# Side-chain changes in a minibinder against an Rv2179c-like exoribonuclease

The target, a 3'-5' exoribonuclease Rv2179c-like domain-containing protein or one domain of it, has the sequence: MKIFFDTEFTGLHKDTTLISIGIIAENGVSFYAELNDYDETQVDEWLQAHVLDNLVGEENLREEENQYYGDTEYIAQKLQEWLAQFNSVEVWSDCLSYDWVLFNHLFGDALSIPSNVYYIPFDICTLFKVKGVDPDISREEFAFLLGNGETMEGVKHNAMWDALVIKKCYERLEMM

The starting design is a 63-residue minibinder: MLASLPPAKQNEFAIRLMQLNLSDEAYAAFFRLVNGEGSEEEERAWYRSLSEEAQAIYDEYFQ

Predicted structure:
């Protein structure tokens, strides 16, 4: 089973902390979580306005729809249960340096990830390059065949939406 | 209209729709509508193209 994931996190550095994770499988089933234990001392005005203000919030997340709110231990348990529905898992993300480390850190470290998850992750940035497409291309424009000058202001960046965009980019690249 | 919802509500709605595994055309139309790139008429046409389950979710956000 291929899964496509993205994260929101507190900064582009080694001490970053996970805010949210969104995952969509190639068969369309999904997992979404918002963490309550990210490092609030790393929050600036940009992060508040573009990430935190767009979060769904505990009262609106629906556990019966695989949407969770909690600390790292709780979210790791729920993610492990969700991943267990698959015989094997192949992980895809976009510019995945921080995303993959943060995925591992949910479970403690890279050696503690669920055994059905293949330990080598795959990056659509490499697939863009191999297919001869500029790896800097707008993901939404590529995923949805948008023209130049289409705005992003109405789409609120969220890890679950970004995971869908990654999946759509993958699907288009594979057909090339 | 989808574009008039607060960002947190747009994301809440989007996450719920993604579990229904919409067609590529339905997702592309949703993306345009949430960005304010569509008319009321286009949004109604999009709504009618959805399953009853997806329509029921939409109706929760618009009374």
């Amino acid at each position: 089973m291929k899964i496509f994931f993205d994260t929101e996190f507190t900064g582009l550095h080694k001490d970053t902390t996970l805010i949210s994770i969104g995952i969509i499988a190639e068969n369309g089933v999904s997992f979404y979580a918002e963490l309550n234990d990210y490092d609030e001392t790393q929050v600036d005005e940009w992060l508040q306005a573009h990430v935190l203000d767009n979060l769904v919030g505990e009262e609106n997340l629906r556990e019966e729809e695989n949407q969770y709110y909690g600390d790292t231990e709780y979210i790791a348990q729920k993610l492990q249960e969700w991943l267990a529905q698959f015989n094997s898992v192949e992980v895809w993300s976009d510019c995945l340096s921080y995303d993959w480390v943060l995925f591992n850190h949910l479970f403690g470290d890279a050696l503690s990830i669920p055994s059905n998850v293949y330990y080598i992750p795959f990056d659509i940035c490499t697939l863009f390059k191999v297919k001869g497409v500029d790896p800097d291309i707008s993901r939404e424009e590529f995923a949805f065949l948008l023209g130049n000058g289409e705005t992003m202001e109405g789409v609120k960046h969220n890890a679950m939406w970004d995971a869908l965009v990654i999946k759509k980019c993958y699907e288009r690249l594979e057909m090339m | 209209m989808l574009a008039s919802l607060p960002p947190a509500k747009q994301n809440e709605f989007a996450i719920r729709l993604m579990q229904l595994n919409l067609s590529d055309e339905a997702y592309a139309a949703f993306f345009r509508l949430v960005n304010g790139e569509g008319s009321e008429e286009e949004e109604r046409a999009w709504y009618r193209s959805l399953s009853e389950e997806a329509q029921a979710i939409y109706d929760e956000y618009f009374q």

The target site combines a hydrophobic surface (Phe144, Met160, Trp161, Leu164) with a more polar flank (Asn54, Asn60, Arg62, Glu65, Gln67). Binder helix 1 spans both regions, while helix 2 lies mainly on the hydrophobic one. No laboratory measurement is involved: every structure and outcome is a computational prediction. Each variant is built from and compared with the current lead, initially the starting design.

## Glu12Leu + Gln19Tyr

Predicted binding with Glu12Leu + Gln19Tyr holds. Leu12 rests against target Val56 and Asn60, as the glutamate does. Tyr19 stays against target Glu65 but gives up the hydrogen bond to its backbone. Neither mutation is kept.

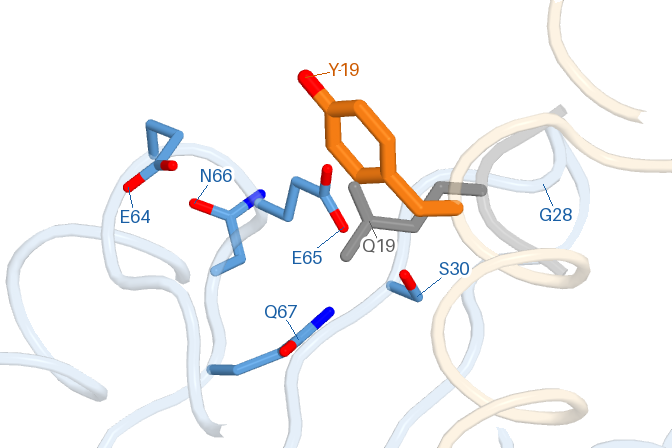
Gln19Tyr near target Ser30, Glu65 and Gln67, with the old side chain gray, the new one orange and target residues blue. Throughout, dashed lines are the polar contacts of just the one model drawn; the text goes by what most predictions agree on, which may be fewer bonds.

## Asn21Gln + Tyr27Met + Phe31Leu

The prediction flags Asn21Gln + Tyr27Met + Phe31Leu as a possible affinity loss. Binder position 27 trades target Leu164 and Lys168 for Trp161, position 31 trades target Glu140 and Leu146 for Phe144, and position 21 remains peripheral. Removing two rings together may loosen the fit of helix 2. The variant is dropped.

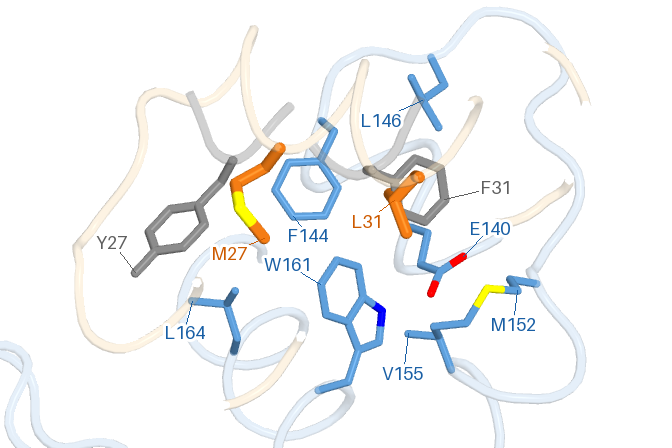
Phe31Leu and Tyr27Met beside target Phe144, Trp161 and Leu164.

## Glu12Lys + Asn35Gln + Glu37Lys

If Glu12Lys + Asn35Gln + Glu37Lys is introduced, binding is expected to suffer. The variant reverses two charges and lengthens a side chain that hydrogen-bonds to the backbone of target Gly154. It cannot be placed reliably on the target, so the cause is unresolved, and the current lead stands.

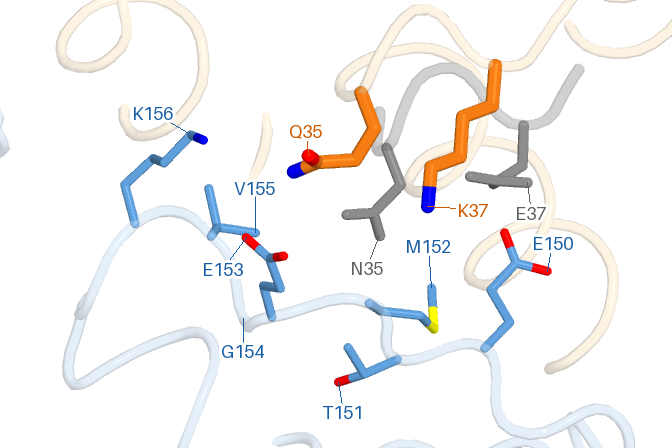
Asn35Gln and Glu37Lys near target Thr151, Met152 and Gly154.

## Ala14Phe

Modelled binding improves with Ala14Phe. The alanine has no persistent target contact, whereas the phenyl ring reaches target Met160, Trp161 and Leu164, probably burying more nonpolar surface. Binder Met18 meanwhile exchanges target Trp161 for Ile24. This variant becomes the current lead.

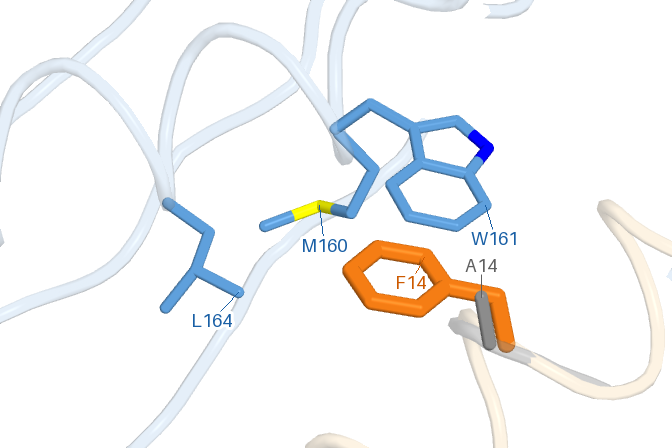
Ala14Phe beside target Met160, Trp161 and Leu164.

## Glu12Phe

Glu12Phe carries a predicted risk of weaker affinity. The ring meets the same target residues as the glutamate, Val56 and Asn60. Removing a negative charge near target Arg62 may contribute to the cost, and the mutation is set aside.

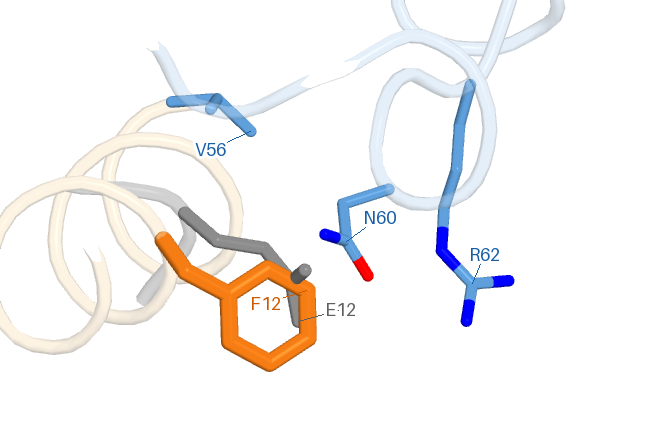
Glu12Phe with target Val56, Asn60 and Arg62.

## Lys9Thr + Arg16Leu + Phe30Leu

If Lys9Thr + Arg16Leu + Phe30Leu is introduced, the predicted result is severe impairment. In the current lead, Arg16 forms a salt bridge with target Glu65, Phe30 lies against target Trp161, and Lys9 only grazes target Asn60. Leucine cannot supply that bridge, but without a dependable model of the complex no single mutation can be blamed. None is retained.

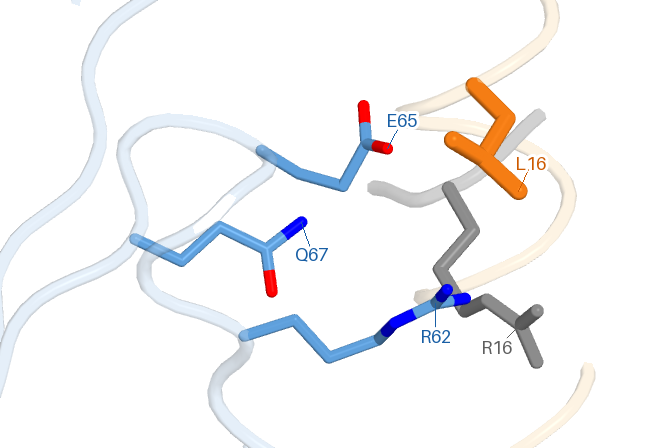
Arg16Leu near target Arg62, Glu65 and Gln67.

## Glu12Leu

Computed binding worsens with Glu12Leu alone. Contact with target Val56 and Asn60 persists, and binder Arg16 even gains hydrogen bonds, so the contacts do not explain the decline. Since Glu12Leu + Gln19Tyr is tolerated in the starting design, any benefit of the negative charge seems to depend on context. Glu12 stays.

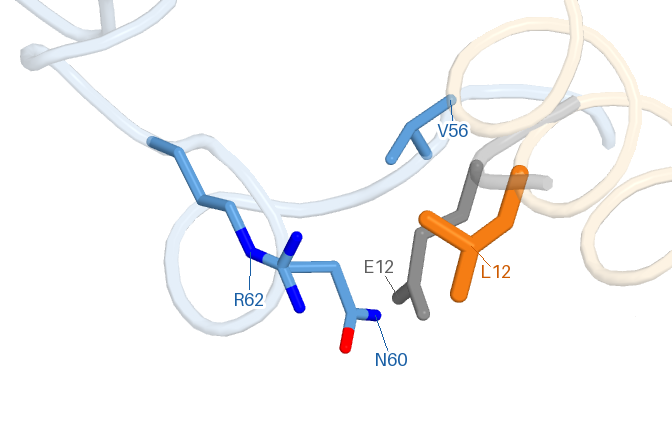
Glu12Leu with target Val56, Asn60 and Arg62.

## Asn11Leu + Glu12Leu + Asn35Gln

Asn11Leu + Glu12Leu + Asn35Gln is flagged for a potentially large loss of predicted affinity. Binder Asn11 hydrogen-bonds to the backbone of target Asn54, which a leucine side chain cannot do, while binder Asn35 makes only slight contact in the current lead. The variant has no trustworthy bound arrangement and includes the already unfavorable Leu12, leaving each mutation's share unknown. It is discarded.

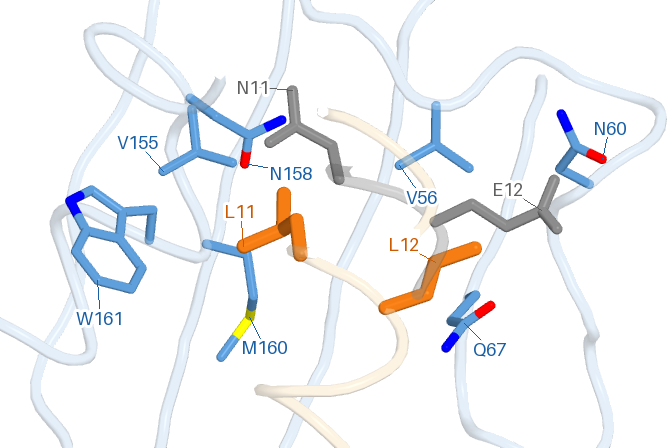
Asn11Leu and Glu12Leu near target Val56, Asn60 and Asn158.

## Phe31Ala

If Phe31Ala is introduced, essentially no change in binding is expected. The phenylalanine contacts target Phe144 and Trp161, and the alanine contacts target Met152 and Trp161. The ring therefore appears dispensable in this background, although the current lead retains it.

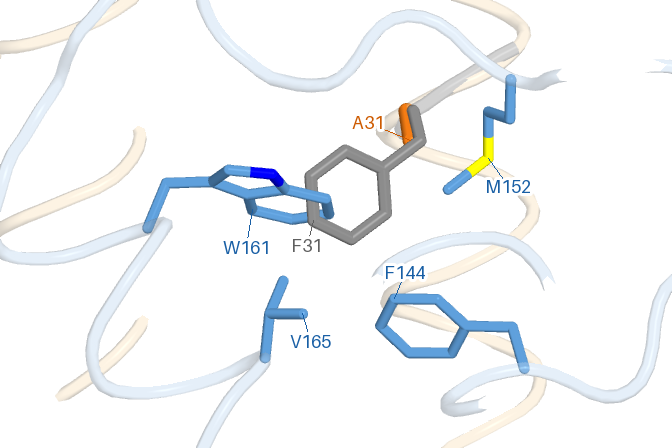
Phe31Ala beside target Phe144, Met152 and Trp161.

## Tyr27Val + Ala28Val

Predicted binding holds with Tyr27Val + Ala28Val. Both positions still touch target Phe144, while Val27 exchanges target Leu164 for Trp161 and Val28 adds target Met152. Nonpolar contact seems to be redistributed without net benefit, and the pair is not carried forward.

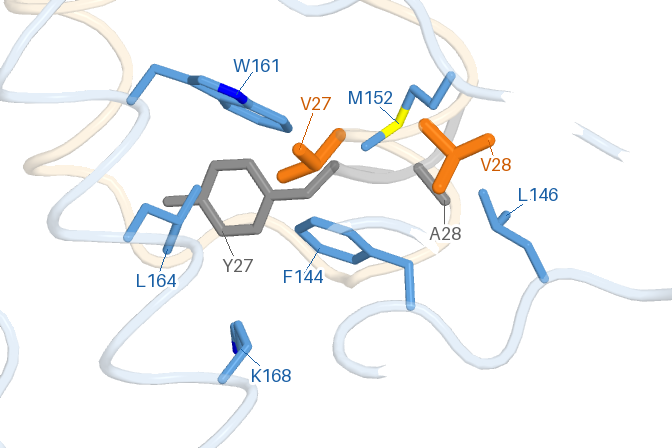
Tyr27Val and Ala28Val with target Phe144, Met152, Trp161 and Leu164.

## Ile15Thr + Ala28Leu + Val34Asn

For Ile15Thr + Ala28Leu + Val34Asn, the prediction signals a possible drop in affinity. The smaller, more polar Thr15 keeps target Tyr32 and Gln67 but loses Met160, and position 34 loses a marginal contact with target Trp161. These losses may outweigh the added reach of Leu28 to target Leu146 and Met152. The current lead is unchanged.

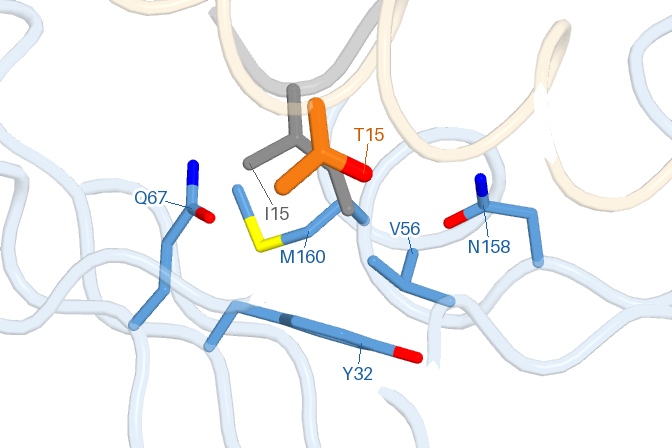
Ile15Thr among target Tyr32, Gln67 and Met160.

## Phe14Tyr + Gln19Lys

If Phe14Tyr + Gln19Lys is introduced, binding is predicted to weaken sharply. Tyr14 adds a hydroxyl to a ring facing hydrophobic target residues, and Lys19 replaces an amide that hydrogen-bonds to the backbone of target Glu65. Either could be costly, but the binder's placement is too uncertain to tell. Both are dropped.

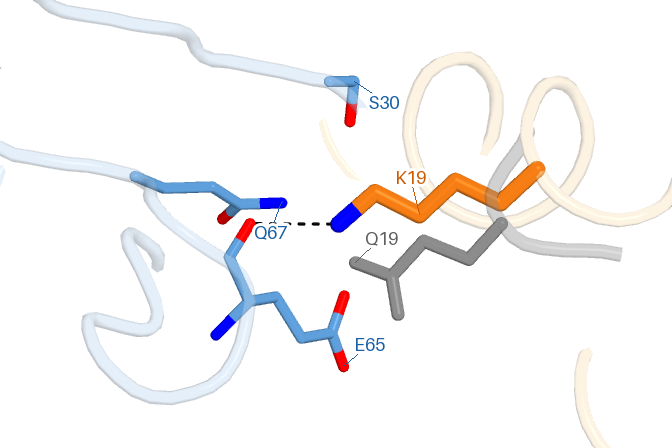
Gln19Lys near target Ser30, Glu65 and Gln67.

## Arg16Lys

Modelled binding worsens with Arg16Lys. The arginine lies against target Arg62 despite their like charges and pairs with target Glu65, whereas lysine holds no stable contact. Positive charge alone thus seems insufficient, and the longer reach and flat guanidinium group probably matter. Arg16 remains.

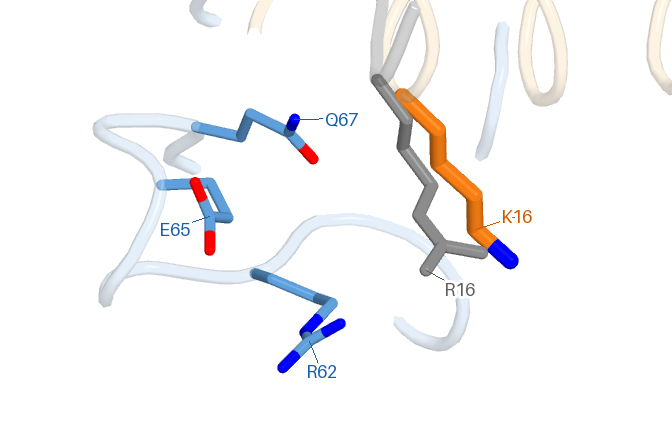
Arg16Lys with target Arg62, Glu65 and Gln67.

## Ser4Asp + Met18Val + Gln19Arg

Ser4Asp + Met18Val + Gln19Arg is flagged for a potentially large gain in predicted affinity. The compact, branched Val18 keeps target Ile24 and Met160 and adds Leu164. Arg19 replaces the backbone hydrogen bond to target Glu65 with a salt bridge, and binder Glu60 gains one to target Arg62. Binder position 4 has no lasting contact before or after. The contributions cannot be separated, and all three mutations join Phe14 in the current lead.

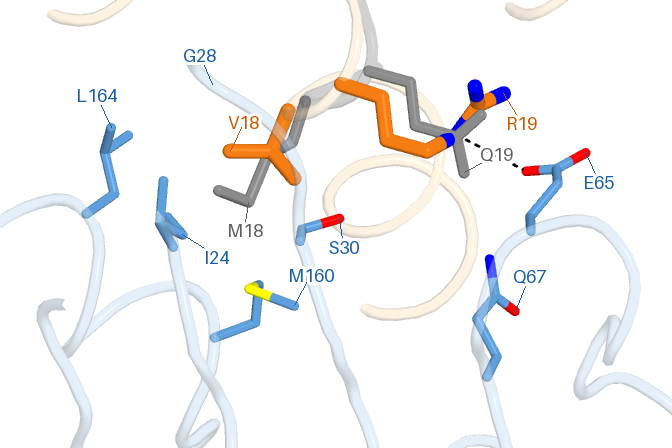
Met18Val and Gln19Arg near target Ile24, Glu65, Met160 and Leu164.

## Glu12Trp + Asn21Trp

If Glu12Trp + Asn21Trp is introduced, the computed verdict is much weaker binding. Bulky indoles replace a glutamate beside target Val56 and Asn60 and a loop asparagine that just brushes target Lys167. Crowding is conceivable, but no reliable complex is available to show it. The pair is rejected.

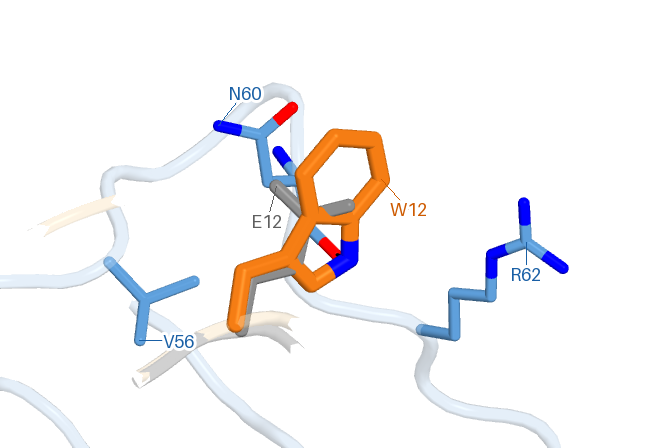
Glu12Trp beside target Val56, Asn60 and Arg62.

## Phe14Ala + Arg19Gln

Predicted binding improves with Phe14Ala + Arg19Gln, which restores two starting residues. Ala14 gives up the ring's hydrophobic contacts, and binder Val18 exchanges target Ile24 for Trp161. Gln19 loses the salt bridge but hydrogen-bonds to target Ser30, Gln67 and the Glu65 backbone. Val18 now touches the same target residues that Phe14 covered, which may make the ring redundant. Both reversions are kept.

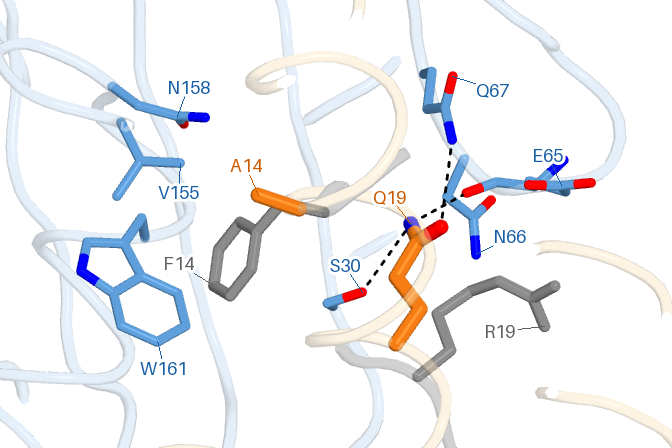
Arg19Gln and Phe14Ala with target Ser30, Glu65, Gln67, Asn158 and Trp161.

## The resulting design and the target's preferences

The best design overall is: MLADLPPAKQNEFAIRLVQLNLSDEAYAAFFRLVNGEGSEEEERAWYRSLSEEAQAIYDEYFQ

It differs from the start only by Ser4Asp + Met18Val, yet its predicted binding is far better and its interface is modelled with confidence. Val18 is the likelier contributor because it touches the target, although neither mutation is tested alone.

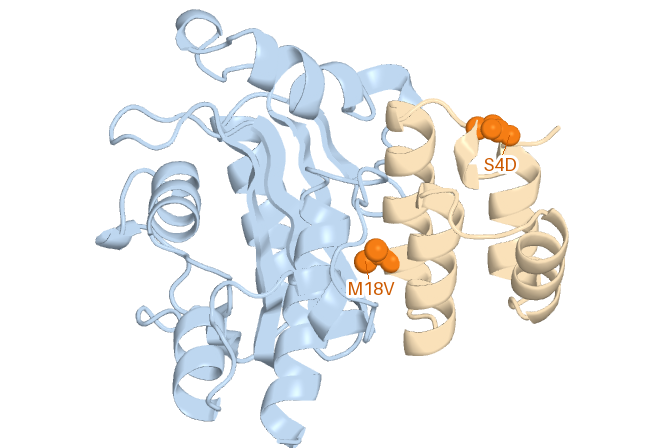
The final complex, with the target pale blue, the binder pale orange and the side chains changed by Ser4Asp + Met18Val as orange spheres.

The predictions favor hydrophobic cover of target Met160, Trp161 and Leu164, supplied in the best design by binder Val18 with a small residue at position 14. Binder Ile15 extends this cover to target Tyr32. On helix 2, positions 27, 28, 30 and 31 present largely nonpolar side chains to target Phe144 and Trp161, though 27 and 31 need not both be aromatic.

For polar contacts, the predictions favor arginine at binder position 16 to reach target Glu65, glutamate at 12 near target Arg62, and hydrogen-bonding amides at 11, 19 and 35. The amide preferences are less certain because they rest on combined mutations. The clearest changes to avoid are lysine at 16 and large hydrophobic residues at 12, while added polarity at 14 or 15 also warrants caution.